# A nanobody against a DUF3862 domain

We start with a 116-residue nanobody that has no settled position on its target, the DUF3862 domain-containing protein of Lacticaseibacillus pantheris. All the structures and binding effects here are computed predictions, with no experiment behind them.

The target: MKTDRKNDITLDAYNKITTSTSYDDVNKQLGEPNSINESVFSGTTTLIAVYMNKDMTQFATITFTNNAVSSKTETNLK

The starting nanobody: EVQLQASGGGLVQAGGSLRLSCAASRSIPNPAKNGWYRQAPGKQRELVASILTENILLYPDSVKGRFAISRDNAENTVYLQMNSLKPEDTAVYYCNTLLKDSDNFWGQGTQVTVSS

A model of the two together, with the target as the first chain:
């Protein structure tokens, strides 16, 4: 897990992430994730990325199915 | 007012193991994050393990593969299993529970000392 982030993620940036956005495109908006977990089952790739702000109380969890956002949640983004 | 009690620290030789416990005074349903942090003298507090709502486990590279966080909801307790301990793991370890509404509860620290 990466522990440093140059720019904190805002709620506005999180809200602009839409379903089907690619992993690379999300990272252009939010920067690199602090953690990823990837699994492949029957040709389907699931990647879960955590984008955590410096104070570690503000973060987003974004799930990608086959390289496209399939779900997202956030905690305490501003 | 949930109180968290961290315990299980102590003195151990390098290569050894310890298991820390963080007991909550009552059940905390659906926290956003349970975490373990450590702070050595003169250093900033750092995250060493966390578990998010969907059981997503996060570890910094310095402890990945050596530390494991787990949660026992029946006992209202979060654990940190620490294996292959090194002198640089010496610190006071704190647990916390972050709620989705931003409330953040911290336990008292427990000292871990790893001798060479």
């Amino acid at each position: 897990m990466k522990t440093d982030r140059k720019n904190d993620i805002t709620l506005d940036a999180y809200n602009k992430i839409t379903t089907s956005t690619s992993y690379d495109d999300v990272n252009k908006q939010l920067g690199e994730p602090n953690s990823i977990n990837e699994s492949v089952f029957s040709g389907t790739t699931t990647l879960i990325a955590v984008y955590m702000n410096k104070d570690m109380t503000q973060f987003a969890t974004i799930t990608f199915t086959n390289n496209a956002v399939s779900s997202k949640t956030e905690t305490n983004l501003k | 007012e949930v109180q968290l009690q961290a315990s299980g620290g102590g003195l151990v030789q390098a290569g050894g193991s310890l298991r820390l416990s963080c007991a909550a005074s009552r059940s905390i349903p659906n926290p956003a994050k349970n975490g373990w942090y450590r702070q050595a003298p003169g250093k900033q507090r750092e995250l060493v393990a966390s578990i998010l709502t969907e059981n997503i486990l996060l570890y910094p590279d310095s402890v990945k593969g050596r530390f494991a966080i787990s949660r026992d909801n029946a006992e209202n307790t979060v654990y940190l299993q620490m294996n292959s301990l090194k002198p640089e793991d010496t610190a006071v370890y704190y647990c916390n529970t972050l709620l989705k509404d931003s409330d953040n509860f911290w336990g008292q620290g427990t000292q871990v000392t790893v001798s060479s």

Numbering runs sequentially along each chain. Every substitution is in the binder, and each candidate is built on the best design so far, our reference.

## Lys33 to Trp, Leu52 to Phe

We put aromatic rings into CDR1 and CDR2, where the old residues have no defined partners. With both in place, predicted binding is weaker than for the reference. The pose stays uncertain, so we cannot blame either ring.

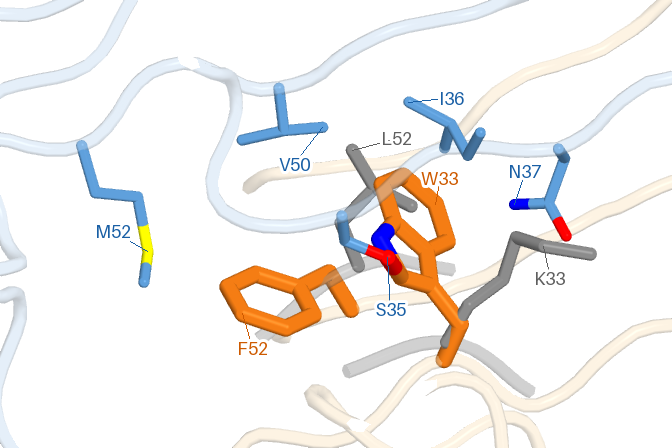
Lys33 to Trp and Leu52 to Phe near target Val50 and Met52, old binder overlaid on the new pose, with old side chains gray, new ones orange and target residues blue. Throughout, dashed lines are the polar contacts of just the one model drawn; the description keeps to bonds found in a majority of the models.

## Leu98 to Ala

Next we trim a CDR3 leucine, also without known partners. The change hurts modelled binding, though no reliable pose emerges to explain why.

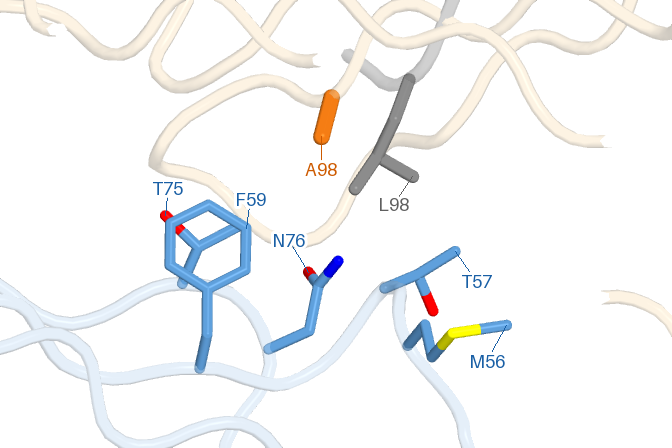
Leu98 to Ala, with target Thr57 and Phe59.

## Leu58 to Trp, Tyr59 to Phe

In the still unplaced CDR2, we enlarge one residue and remove its neighbor's hydroxyl. Afterward, the binder is predicted to hold on more loosely. Neither new residue can be placed with confidence.

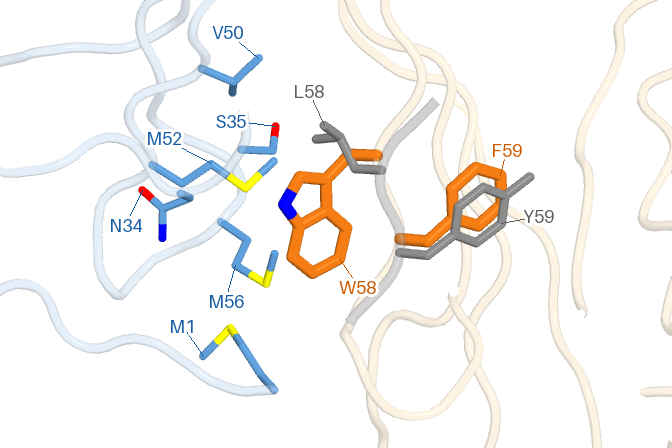
Leu58 to Trp and Tyr59 to Phe, with target Met1, Ser35 and Met52.

## Leu58 to Phe

Here the same leucine alone becomes aromatic. This variant is predicted to be less able to bind. A ring may fit poorly here, but the pose is too uncertain to tell.

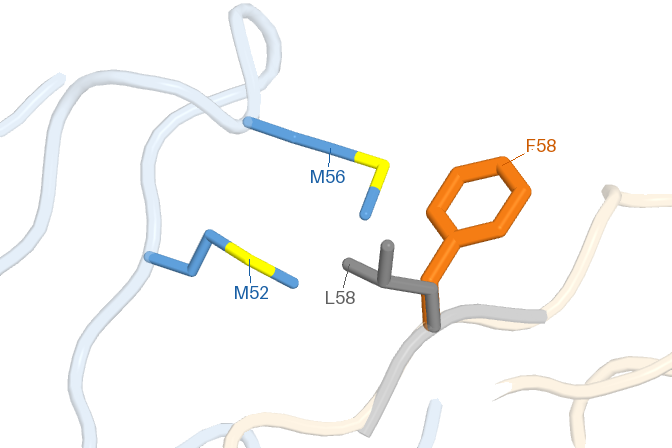
Leu58 to Phe near target Met52 and Met56, old binder overlaid on the new pose.

## Leu52 to Pro, Leu58 to Arg, Tyr59 to Glu

These three unplaced CDR2 residues give way to a proline and two charges. Together they likely disfavor complex formation in the model. Again, no dependable contacts offer a reason.

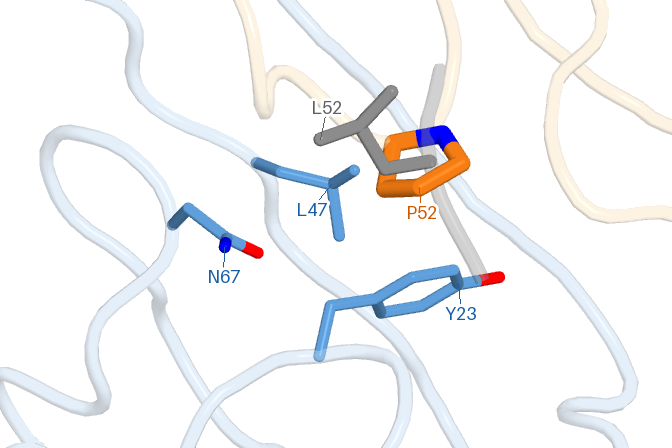
Leu52 to Pro near target Tyr23, Leu47 and Asn67, old binder overlaid on the new pose.

## Glu54 to Gly

Now, when we remove this CDR2 side chain, which has no established partner, predicted binding gets better. The candidate becomes our reference, and we finally have a pose to read. Gly54 makes no steady target contact, so the benefit may come from shedding a charge or freeing the backbone.

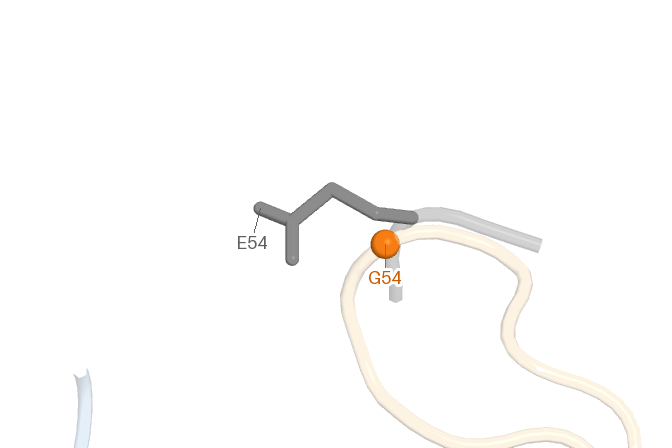
Glu54 to Gly, with no target residue close enough to draw.

## Leu98 to Gln

Binder Leu98 rests against target Thr57. With glutamine in its place, predicted binding is far weaker. The pose becomes uncertain, suggesting that this particular arrangement relies on the leucine's contact.

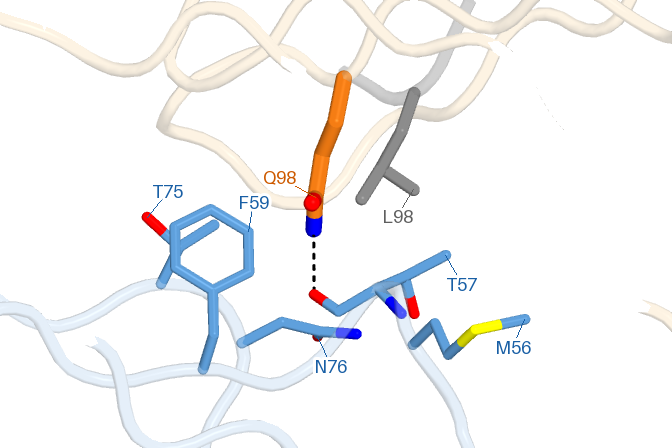
Leu98 to Gln, with target Thr57, Phe59 and Thr75.

## Leu52 to Val, Leu58 to Ile, Ser102 to Tyr

Leu52 lies on target Val50, Met52 and Phe59, Leu58 meets target Met1 and Val50, and Ser102 hydrogen-bonds to target Asn76. Replacing all three badly hurts computed binding. The binder loses its defined position, and we cannot separate the causes.

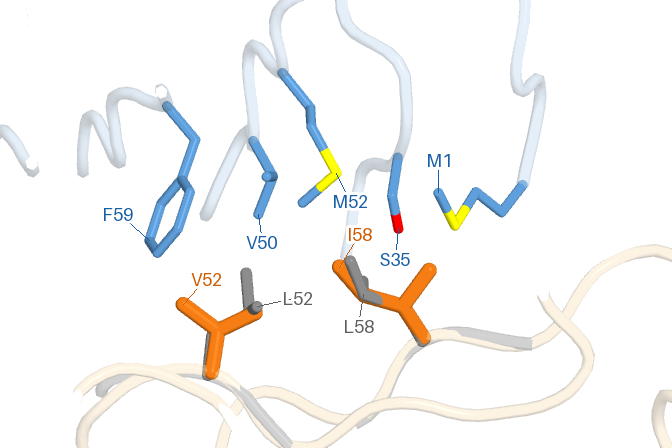
Leu52 to Val and Leu58 to Ile, overlaid on the earlier pose near target Met1, Val50, Met52 and Phe59.

## Leu52 to Phe, Ile56 to Val, Asn104 to Gln

Leu52 covers that same hydrophobic patch, Ile56 touches target Thr61, and Asn104 grazes target Thr57. After these substitutions, the binder is predicted to hold on far more tightly, and we have a new reference.

Phe52 lies against target Val50 and Phe59, while Val56 nestles among target Ser35, Ile36, Ile48 and Val50. Gln104 remains peripheral. The backbones of binder Gly54 and Leu57 now hydrogen-bond to target Asn37 and Ser35, respectively, and binder Ala32 reaches target Phe59. In exchange, binder Leu58 leaves target Val50, and binder Tyr59 and Asp61 lose their hydrogen bonds to target Met1. CDR2 seems better seated along the target's strands, though no single substitution can claim the credit.

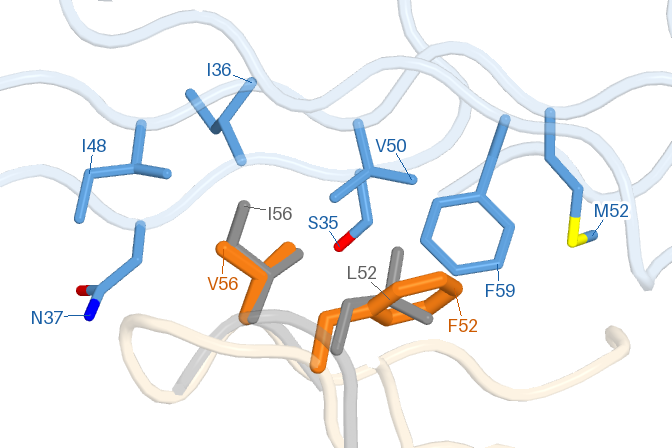
Ile56 to Val and Leu52 to Phe near target Ser35, Ile48, Val50 and Phe59, old binder overlaid on the new pose.

## Ser102 to Tyr, Gln104 to Met

Ser102 now leans on target Asn76, and Gln104 skims target Thr57. This variant is predicted to be much less able to bind. It takes a different pose: Tyr102 meets target Met1, Asn34, Ser35 and Met52 and forms a backbone hydrogen bond with target Lys2, while Met104 touches target Thr3 and Glu32. These contacts apparently cannot replace the previous fit.

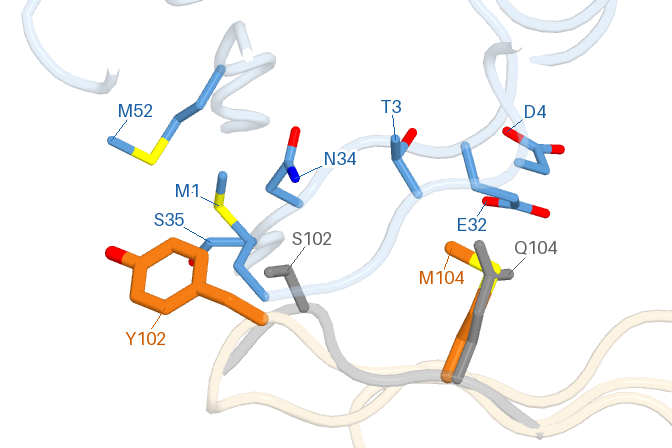
Ser102 to Tyr and Gln104 to Met near target Met1, Thr3, Glu32 and Met52, old binder overlaid on the new pose.

## Phe52 to Leu, Asn55 to Asp

Phe52 sits on target Val50 and Phe59, and Asn55 brushes target Asn37. In the model, changing both strongly disfavors complex formation. Leu52 touches target Val50, Met52 and Phe59, but Asp55 finds no steady partner. The binder shifts, recovering older contacts through Leu58, Asp61 and Ser102, while losing Ala32 on target Phe59, Val56 on target Ser35 and Gly54's bond to target Asn37. It seems to slip back toward its earlier seat.

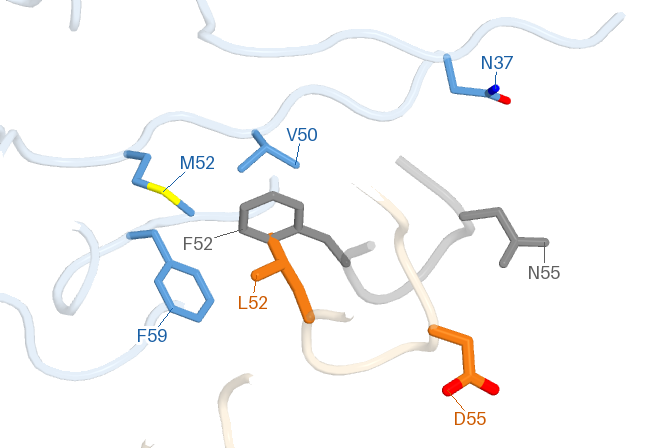
Phe52 to Leu and Asn55 to Asp, with target Asn37, Val50 and Phe59.

## Asn55 to Asp, Val56 to Ile

Now we pair that aspartate with a larger residue at 56, where valine meets target Ser35, Ile36, Ile48 and Val50. Predicted binding gets much worse. Ile56 trades target Ile36 for Asn37, Asp55 has no lasting contact, and Gly54 again loses its hydrogen bond. The shared aspartate is a suspect, but we never see it alone.

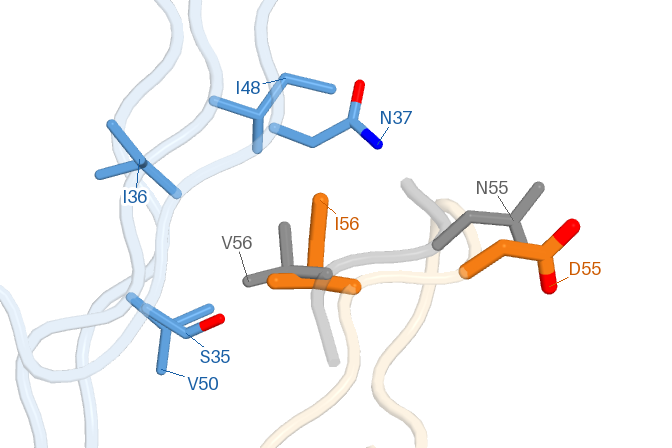
Val56 to Ile and Asn55 to Asp, with target Ser35, Asn37, Ile48 and Val50.

## Leu57 to Ile, Ser102 to Trp

Leu57 bonds through its backbone to target Ser35, and Ser102 touches target Asn76. With both replaced, predicted binding is far weaker. No reliable pose remains. Branching near the backbone at 57, or bulk at 102, could be responsible.

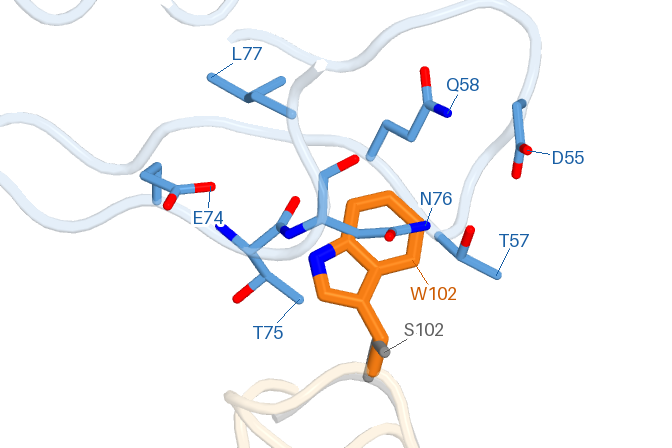
Ser102 to Trp, overlaid on the earlier pose near target Thr57, Thr75 and Asn76.

## Val56 to His, Ser102 to Asn

Val56 occupies its niche by target Ile48 and Val50, with Ser102 beside target Asn76. These substitutions greatly hurt modelled binding and leave the pose unresolved. A polar ring may suit that greasy niche poorly, although the asparagine could also contribute.

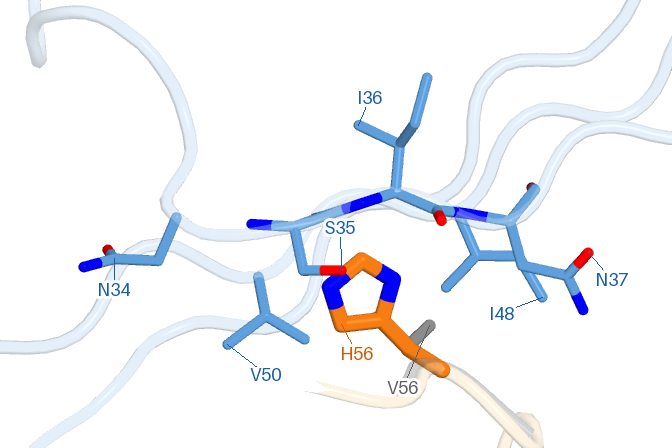
Val56 to His, overlaid on the earlier pose near target Ile36, Ile48 and Val50.

## Leu98 to Gln, Ser102 to Gly

Leu98 contacts target Thr57 and Phe59, and Ser102 target Asn76. After both changes, the binder is predicted to hold on more tightly, so this becomes the reference.

Gln98 keeps the leucine's partners, reaches target Thr75 and hydrogen-bonds to the backbone of target Thr57. Gly102 only skims target Thr75, to which the backbone of binder Lys100 now bonds. Remember that Gln98 was predicted to be very costly earlier. The reseated CDR2, the glycine, or both may let its amide find a partner.

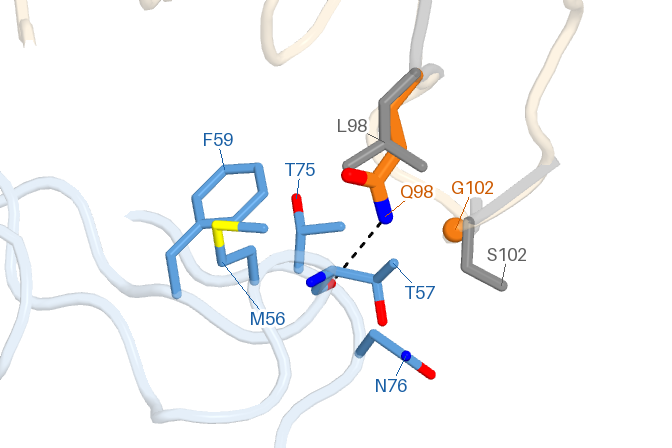
Leu98 to Gln and Ser102 to Gly, with target Thr57, Phe59, Thr75 and Asn76.

## Lys33 to Trp

Lys33 lies along target Phe59 and hydrogen-bonds to the backbone of target Met56. The tryptophan variant is predicted to be far less able to bind. Its pose is uncertain; a rigid ring probably cannot reproduce lysine's slender reach and polar tip. This may also explain our first candidate.

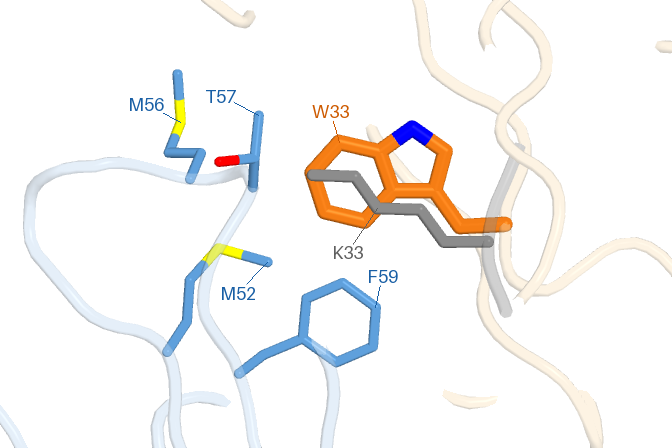
Lys33 to Trp, with target Met56 and Phe59.

## Leu58 to Ile

Leu58 touches target Thr3, Asn34, Ser35 and Met52. In the model, isoleucine leaves complex formation essentially unaffected, and the reference stays. Ile58 keeps target Ser35 and Met52 and picks up Met1 in place of the others, apparently an even trade for a similar side chain.

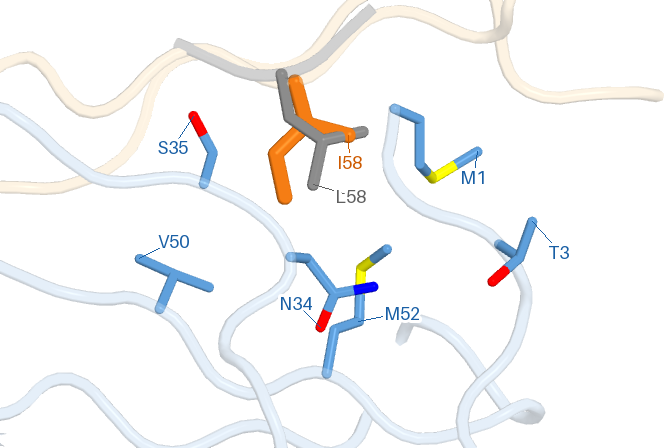
Leu58 to Ile, with target Met1, Thr3, Ser35 and Met52.

## Leu99 to Ile

Now, when it comes to Leu99, which just grazes target Thr75, isoleucine leaves predicted binding about where it was. The contact stays marginal, which probably explains the indifference, and we keep leucine.

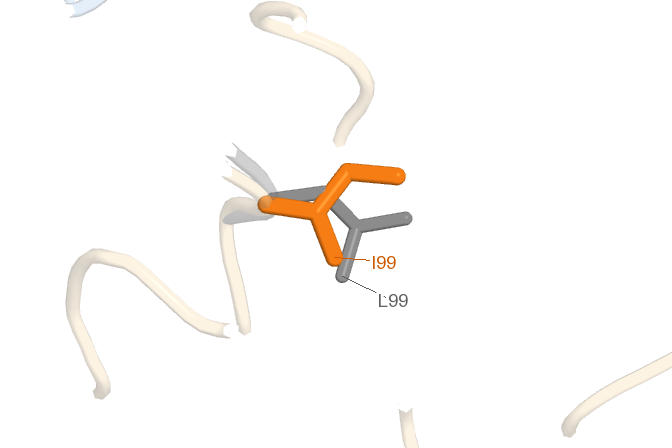
Leu99 to Ile, with no target residue close enough to draw.

## What this target wants

Our best design carries Leu52 to Phe, Glu54 to Gly, Ile56 to Val, Leu98 to Gln, Ser102 to Gly and Asn104 to Gln. It has a confidently modelled interface and far better predicted binding than the start.

Its sequence: EVQLQASGGGLVQAGGSLRLSCAASRSIPNPAKNGWYRQAPGKQRELVASIFTGNVLLYPDSVKGRFAISRDNAENTVYLQMNSLKPEDTAVYYCNTQLKDGDQFWGQGTQVTVSS

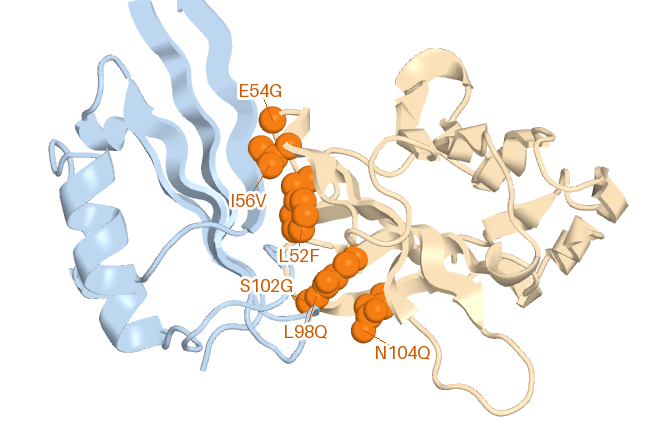
The final complex, target pale blue and binder pale orange, with side chains that differ from the start as orange spheres.

The predictions favor covering the target's hydrophobic strand surface, around Ile48, Val50 and Phe59, with an aromatic ring at binder position 52 and a compact valine at 56. They favor glycine at 54 and leucine or isoleucine at 58, with the backbone of binder residues 54, 55 and 57 bonding to target Asn37 and Ser35.

Beside that patch, they favor long side chains with polar tips: binder Lys33 and Gln98 both lie against target Phe59 while bonding to the backbone of the target loop at Met56 and Thr57. Position 102 fares best small, and the backbone of binder Lys100 bonds to target Thr75. Framework Leu47 and Asp61 add contacts with target Met56 and Met1.

The predictions argue against tryptophan at 33 and, more tentatively, rings at 58. Aspartate at 55, larger residues at 56 or 102, and isoleucine at 57 also look unfavorable, though each appears only alongside other substitutions. And glutamine at 98 should be avoided without its supporting changes, since it is favored only once the surrounding loops have changed too.